Client: Which surface of the target does this antibody Fv cover?

Consultant: A mostly helical patch, mixing charged and hydrophobic side chains, on the outer membrane protein assembly subunit YfiO from Enterobacterales. All structures and outcomes here are computed, with no experimental support.

Client: The target sequence is: MPQSVLFFLKNRLAKYELSVAKFYTKRGAYVAVINRVEQMMRDYPDTEATREALVYMENAYKKLGLTQEADKVASLIAANPA

The starting design is: VH: QVQLQESGAEVMKPGASVKISCKATGYTFLLFPIEWMKQRPGGGLEYIGEIQPAKGSTYYNEKFKGKATFTADTSSNTAYMQLSSLTSEDSAVYYCARDLFGLEYWGQGTTLTVSS VL: DIELTQSPATLSVTPGDSVSLSCRASQSIEAYLHWYQQKSHEPPRLLIKYAIIRQSGIPSRFSGSGSGTDFTLSINSVETEDFGMYFCGQSKSKTKTFGGGTKLEIK

A model of the two together, with the target as the first chain:
Amino acid sequence: MPQSVLFFLKNRLAKYELSVAKFYTKRGAYVAVINRVEQMMRDYPDTEATREALVYMENAYKKLGLTQEADKVASLIAANPA
Amino acid sequence: QVQLQESGAEVMKPGASVKISCKATGYTFLLFPIEWMKQRPGGGLEYIGEIQPAKGSTYYNEKFKGKATFTADTSSNTAYMQLSSLTSEDSAVYYCARDLFGLEYWGQGTTLTVSS
Amino acid sequence: DIELTQSPATLSVTPGDSVSLSCRASQSIEAYLHWYQQKSHEPPRLLIKYAIIRQSGIPSRFSGSGSGTDFTLSINSVETEDFGMYFCGQSKSKTKTFGGGTKLEIK
Repeated sequence: MPQSVLFFLKNRLAKYELSVAKFYTKRGAYVAVINRVEQMMRDYPDTEATREALVYMENAYKKLGLTQEADKVASLIAANPA
Repeated sequence: QVQLQESGAEVMKPGASVKISCKATGYTFLLFPIEWMKQRPGGGLEYIGEIQPAKGSTYYNEKFKGKATFTADTSSNTAYMQLSSLTSEDSAVYYCARDLFGLEYWGQGTTLTVSS
Repeated sequence: DIELTQSPATLSVTPGDSVSLSCRASQSIEAYLHWYQQKSHEPPRLLIKYAIIRQSGIPSRFSGSGSGTDFTLSINSVETEDFGMYFCGQSKSKTKTFGGGTKLEIK
């Protein structure tokens, strides 16, 4: 399979996963947000959707009162600018 | 698939030094601290400390200051732990692990035996 | 250092039983408590992080609860692959510490 087709498919799958993380955020299901974004980091680490998903992960950690982990995610966001 | 591959088992004499390696593969997106743990036979886990590979900054459990020294080679994604002035109390399995969202990936362990 | 005390030291159960493992901290660690499983000759495997968050790939029969100083790992309907050692660990302090472990064994 050409690398350009593989890159396109990965980006589409990552965008789908981002939409799921957004859905869970709206429902206040913050553990589900974290789990979904962790999956994206494993399966689609070099996509724009995964970079955007980190913002939702940071928020989820804040909402759960896990401020040390939210700060770690904030550092990752800063290290991987758009 | 994140993988941490440690160097092989070591048999050492008292007073020697040993250097254990931990090669990380499967990630290029994120920077992770590498943590080191000790587990004696029948005993629990002890935290030795960590290294932040990008900065080279380290933290050591007070119990292991002077015993353990961490380094990292970012070009090869390999962390190292040197143990000095070995005694029989240093005989254990040593683990490296990656920490960002907990200690989610562990090396296979390096068994160190220190005997005369 | 923050001391973690696990109880009981050993649990002997039959597959299908439900069990609870306790971990108590010497001072508040808020939610910074993690649960690990370790089978013979293997590295620990992360099960639950931050007291309640199940790690990806961990079966739903595992769950965590508690905050502050008193934490519980629950296993609903123990399966044969669940036998082994269980450790708690805390990351509230810079010097991480672990409990002494609970051995889950077949009755």

Numbering runs sequentially along each chain. What comes of light Y to K at position 50 with light S to L at position 56?

Consultant: The starting design has no reliable pose, so the old contacts are unknown. Predicted binding is reduced. The variant cannot be placed either, leaving the cause unclear. The start remains the reference, the best design so far, on which each step builds.

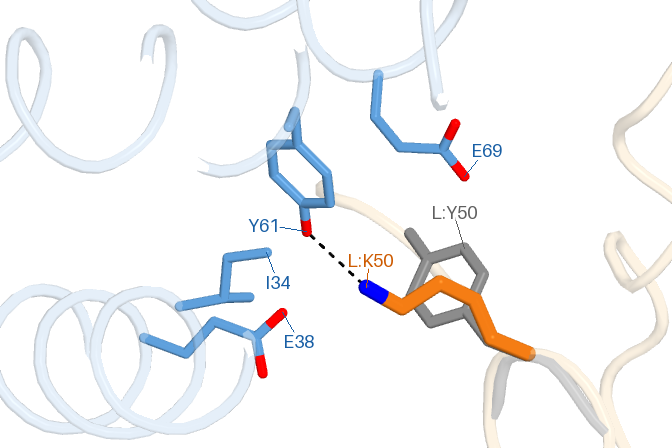
Light Y to K at position 50 near target E38, Y61 and E69, with the old binder overlaid on the new pose (old side chain gray, new orange, target blue). Only one of the repeated predictions is pictured each time, with dashes for its possible hydrogen bonds; the description keeps to bonds found in a majority of the models.

Client: And heavy D to E at position 99 with light S to H at position 56?

Consultant: Again the old contacts are unknown. This is expected to be a far stronger binder and becomes the reference. Heavy E99 forms a salt bridge with target K72, despite lying near target E69, while light H56 rests against and hydrogen-bonds to target R42. Longer reach may help at either position.

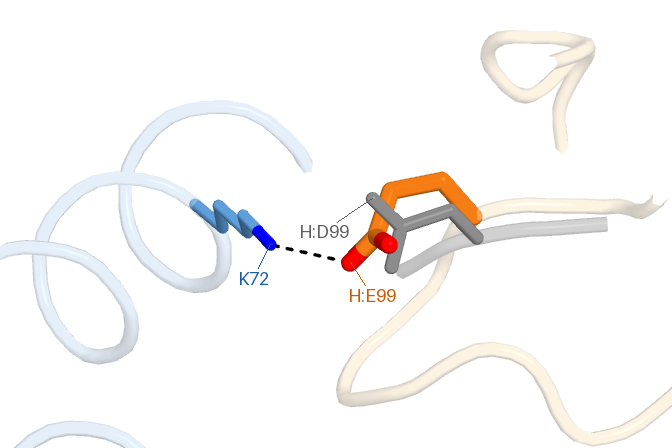
Heavy D to E at position 99, with target K72.

Client: What about heavy F to V at position 101 and light Y to K at position 32?

Consultant: Heavy F101 lies against target M57, Y61, E69, K72, V73 and L76. Light Y32 contacts target L66 and Q68 and hydrogen-bonds to the T67 and Q68 backbone. The pair is predicted to weaken binding. Valine keeps only target Y61 and E69, while lysine bonds to target Q68 and pairs with E69. That salt bridge apparently cannot offset the lost contacts.

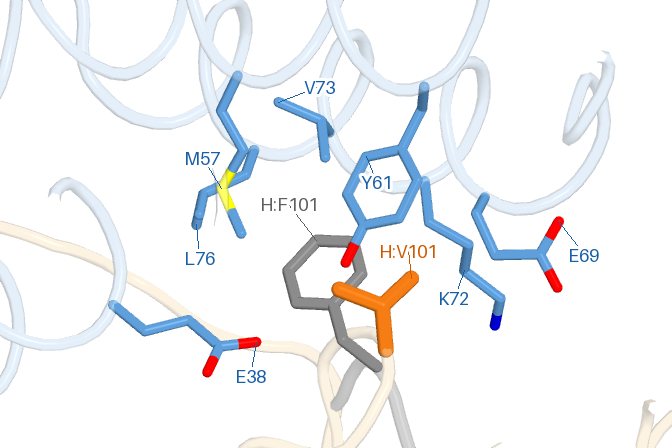
Heavy F to V at position 101, with target M57, Y61, E69 and L76.

Client: Heavy F to Y at position 29, plus light A to S at position 31?

Consultant: Heavy F29 touches target P45 and N80, and light A31 grazes target L66. This step is expected to reduce affinity. Tyrosine meets target M41, L76 and N80, and serine still grazes L66. These contacts offer no clear explanation.

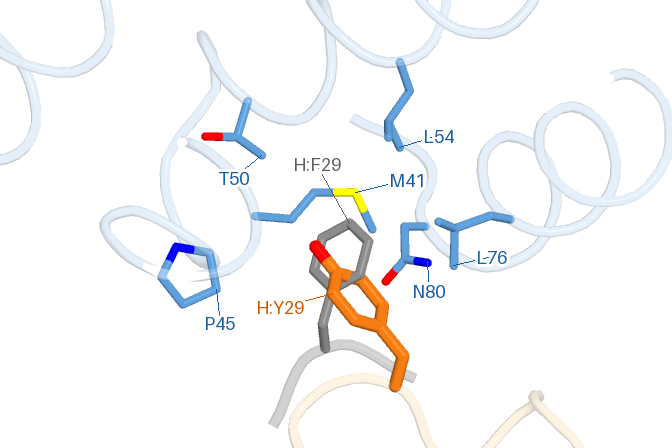
Heavy F to Y at position 29, with target M41, P45, L76 and N80.

Client: How about light H to E at position 56 and light S to T at position 91?

Consultant: Light H56 bonds to target R42, while light S91 brushes target Q68. Predicted binding is greatly reduced, and no dependable pose emerges. Glutamate might seem suited to arginine, but the histidine ring may matter more than charge, or threonine may be responsible.

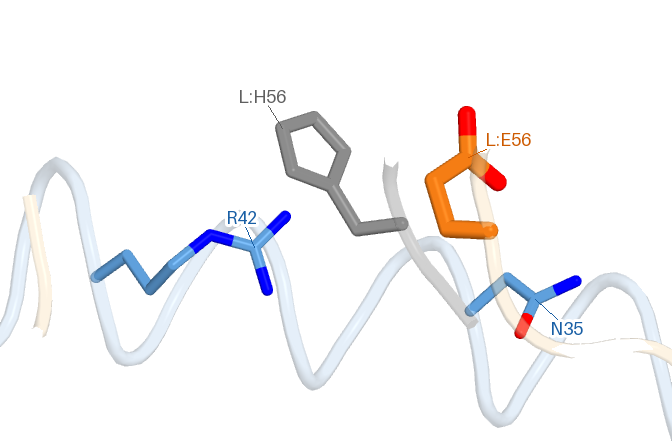
Light H to E at position 56, with target N35 and R42.

Client: Light Y to F at position 32, with light S to E at position 91?

Consultant: Light Y32 bonds to the target backbone at T67 and Q68, and light S91 skims Q68. This is expected to be a much weaker binder. Its placement is uncertain, but phenylalanine lacks the hydrogen-bonding hydroxyl, and glutamate could repel target E69.

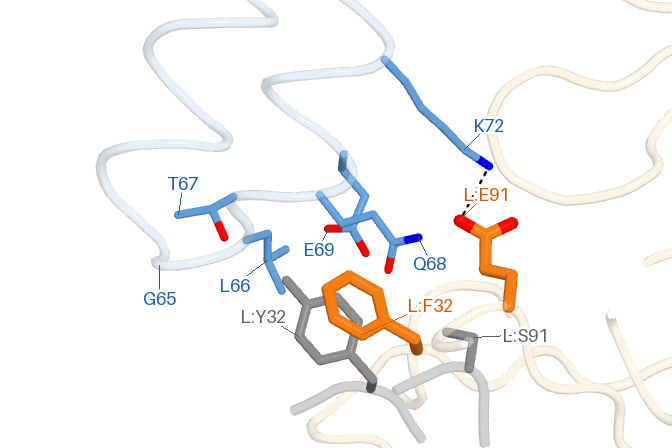
Light Y to F at position 32 and S to E at position 91, with target T67, Q68 and E69.

Client: What follows from heavy F to Y at position 101 and light R to L at position 54?

Consultant: Heavy F101 occupies the patch around target Y61 and V73, and light R54 just reaches target N35. The substitutions are predicted to weaken binding sharply. No clear pose remains. Burying a hydroxyl may be costly, though losing the arginine could also matter.

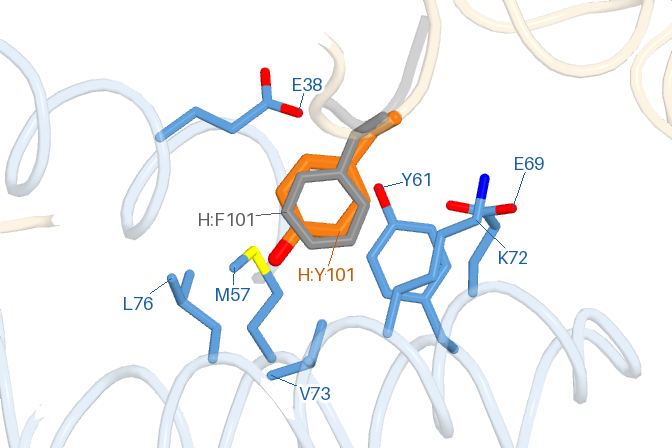
Heavy F to Y at position 101, with target M57, Y61 and V73.

Client: And heavy L to I at position 100 with light S to Y at position 91?

Consultant: Heavy L100 lightly touches target M41 and L76, as light S91 does target Q68. Expected affinity falls steeply, with no settled pose. Such faint contacts explain little, although altered branching or a bulky ring might crowd the interface.

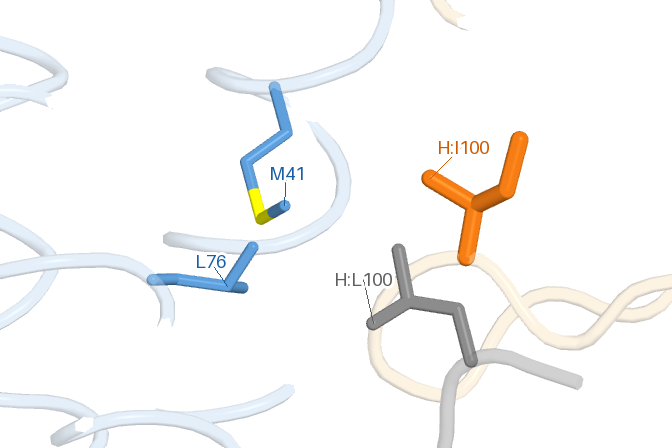
Heavy L to I at position 100, overlaid on the reference pose, with target M41 and L76.

Client: Heavy L to K at position 30, and light Y to S at position 32?

Consultant: Heavy L30 leans on target L76, and light Y32 on target L66 and Q68. Predicted binding is much reduced, and the variant cannot be reliably placed. Serine is probably too short to replace tyrosine, and lysine may suit the hydrophobic target L76 poorly.

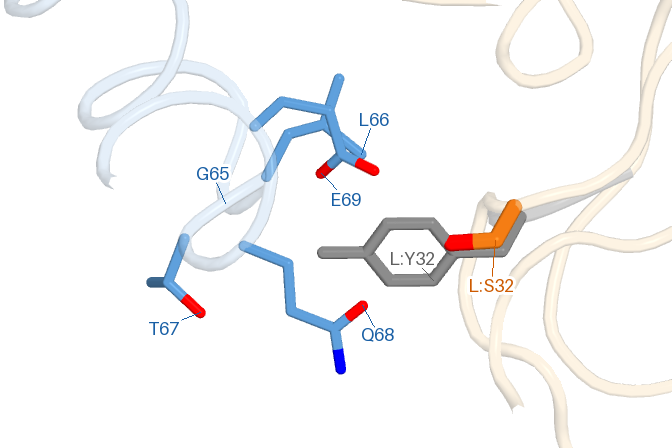
Light Y to S at position 32, with target L66, T67 and Q68.

Client: What of heavy F to R at position 101 with light Y to N at position 50?

Consultant: Heavy F101 covers target Y61, K72 and their neighbors. Light Y50 contacts target L66 and hydrogen-bonds to E69. A far weaker binder is expected, without a trustworthy pose. Both substitutions put polar groups where rings were packed, and arginine might repel target K72.

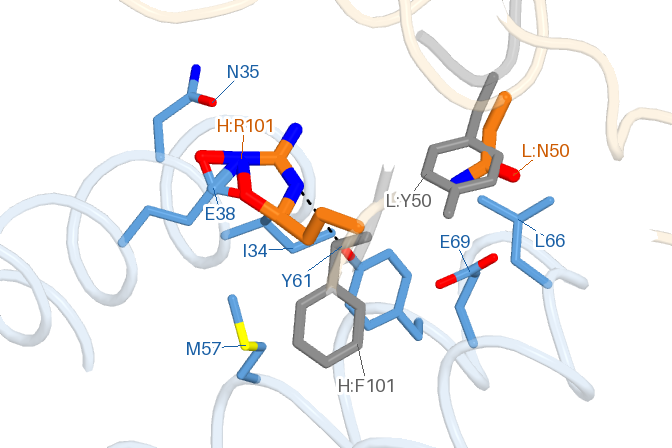
Heavy F to R at position 101 and light Y to N at position 50, with target Y61, L66 and E69.

Client: Heavy T to A at position 28, together with heavy F to N at position 32?

Consultant: Heavy T28 grazes target D46, and heavy F32 grazes target L76. This step is expected to reduce affinity greatly, leaving the pose unresolved. The contacts do not explain it; perhaps these residues support their loop's shape.

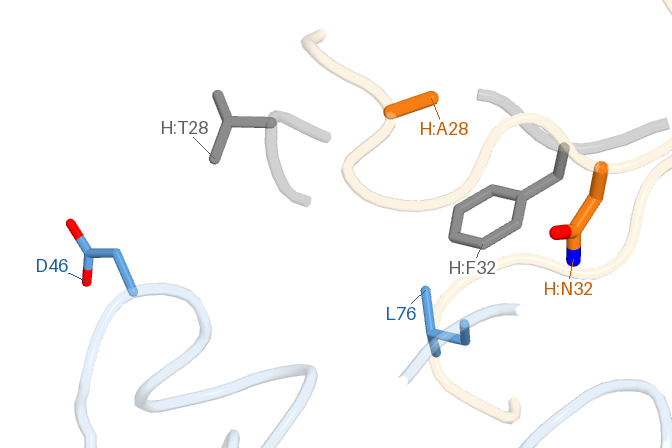
Heavy T to A at position 28 and F to N at position 32, with target D46 and L76.

Client: How about heavy F to P at position 101 and heavy E to D at position 104?

Consultant: Heavy F101 spans the patch from target M57 to L76, while heavy E104 has no lasting target contact. Predicted binding is improved, making this the reference. Proline retains target Y61, E69 and K72, and aspartate makes no steady contact. Heavy F32 now packs against target M41, and heavy L100 against target E38. Light Y32 trades its bond to the target Q68 backbone for one to E69, which heavy E99 no longer approaches. Proline may reshape the loop favorably, though aspartate could contribute.

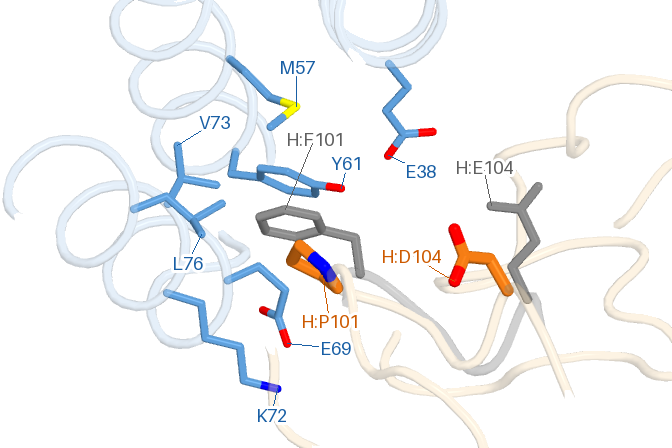
Heavy F to P at position 101 and E to D at position 104, with target Y61, E69 and K72.

Client: And heavy L to Y at position 30 with light Y to V at position 50?

Consultant: Heavy L30 now lacks a steady partner, and light Y50 contacts target L66 and hydrogen-bonds to E69. The pair is expected to enhance affinity greatly and gives the new reference. Tyrosine brushes target A79, while valine keeps the packing without the hydrogen bond. Heavy L31 gains target A79 and N80. However, heavy P101 loses target Y61, light Y32 loses target E69, and heavy E99 nears that glutamate again. The binder may sit better overall, through either substitution.

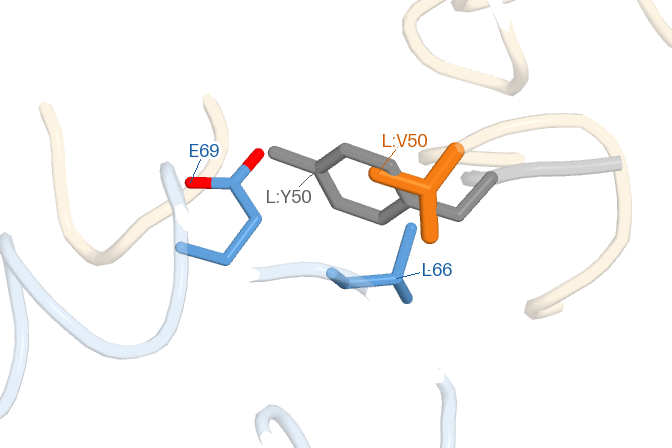
Light Y to V at position 50, with target L66 and E69.

Client: Light Y to R at position 32, plus light S to Y at position 91?

Consultant: Light Y32 holds target L66 and the T67 and Q68 backbone, and light S91 has a backbone hydrogen bond with target Q68. This is predicted to weaken binding severely. Arginine bonds to target Q68 and pairs with E69, which the new tyrosine also hydrogen-bonds. These gains probably cannot replace the backbone bonds, or the packing lost at target M41, L66 and K72.

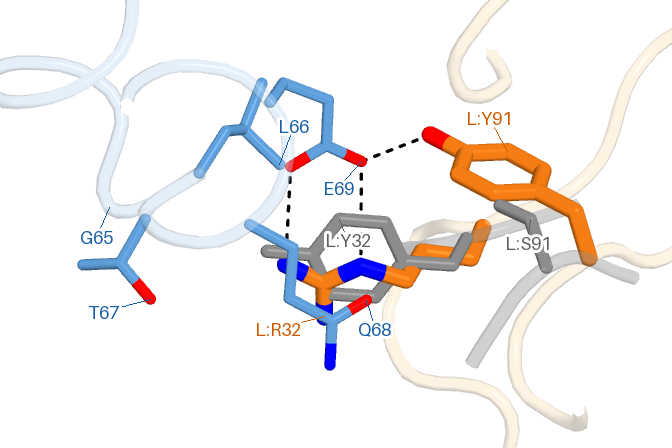
Light Y to R at position 32 and S to Y at position 91, with target L66, Q68 and E69.

Client: What about light K to T at position 49 and light V to L at position 50?

Consultant: Light K49, a framework residue, forms a salt bridge with target E38 and hydrogen-bonds to target Y61. Light V50 sits against target L66 and E69. Predicted binding is drastically reduced, with no credible pose. Losing lysine's charge and reach is a plausible cause, though leucine may also fit poorly.

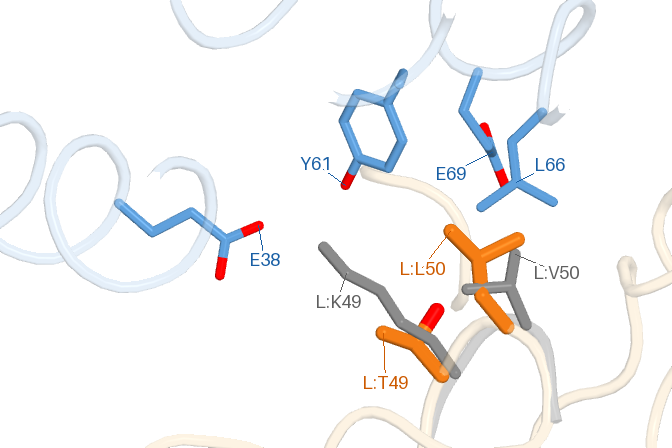
Light K to T at position 49 and V to L at position 50, overlaid on the reference pose, with target E38, Y61, L66 and E69.

Client: Which design comes out best?

Consultant: The one carrying heavy Y30, E99, P101 and D104 with light V50 and H56. It has a confidently modelled interface and is expected to be a far stronger binder than the start. Its sequence is: VH: QVQLQESGAEVMKPGASVKISCKATGYTFYLFPIEWMKQRPGGGLEYIGEIQPAKGSTYYNEKFKGKATFTADTSSNTAYMQLSSLTSEDSAVYYCARELPGLDYWGQGTTLTVSS VL: DIELTQSPATLSVTPGDSVSLSCRASQSIEAYLHWYQQKSHEPPRLLIKVAIIRQHGIPSRFSGSGSGTDFTLSINSVETEDFGMYFCGQSKSKTKTFGGGTKLEIK

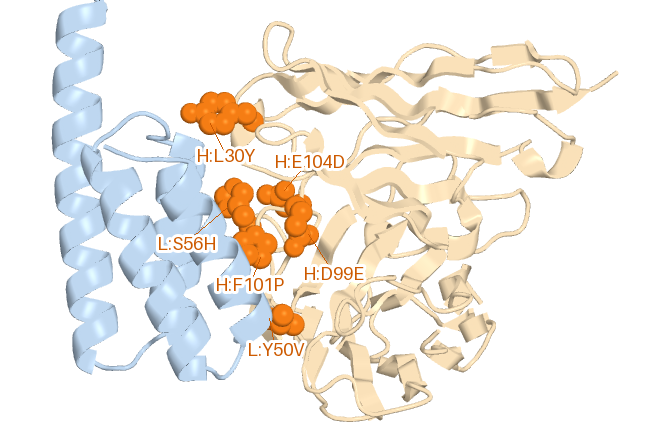
The final complex, with the target pale blue, the binder pale orange and side chains differing from the start as orange spheres.

Client: So what does this target want?

Consultant: The substitutions come in pairs, so individual preferences are inferred. The predictions favor long, complementary charges, with heavy E99 facing target K72 and light K49 facing target E38. They favor hydrogen-bonding rings, with light H56 at target R42 and light Y32 at the target T67 and Q68 backbone. Hydrophobic heavy L31, F32 and L100 cover the region around target M41 and L76, while compact, nonpolar heavy P101 and light V50 suit the surface around target L66, E69 and V73. The predictions argue against replacing light Y32, enlarging light S91, putting polar side chains at heavy 101 or light 50, or giving up packing for a salt bridge to target E69.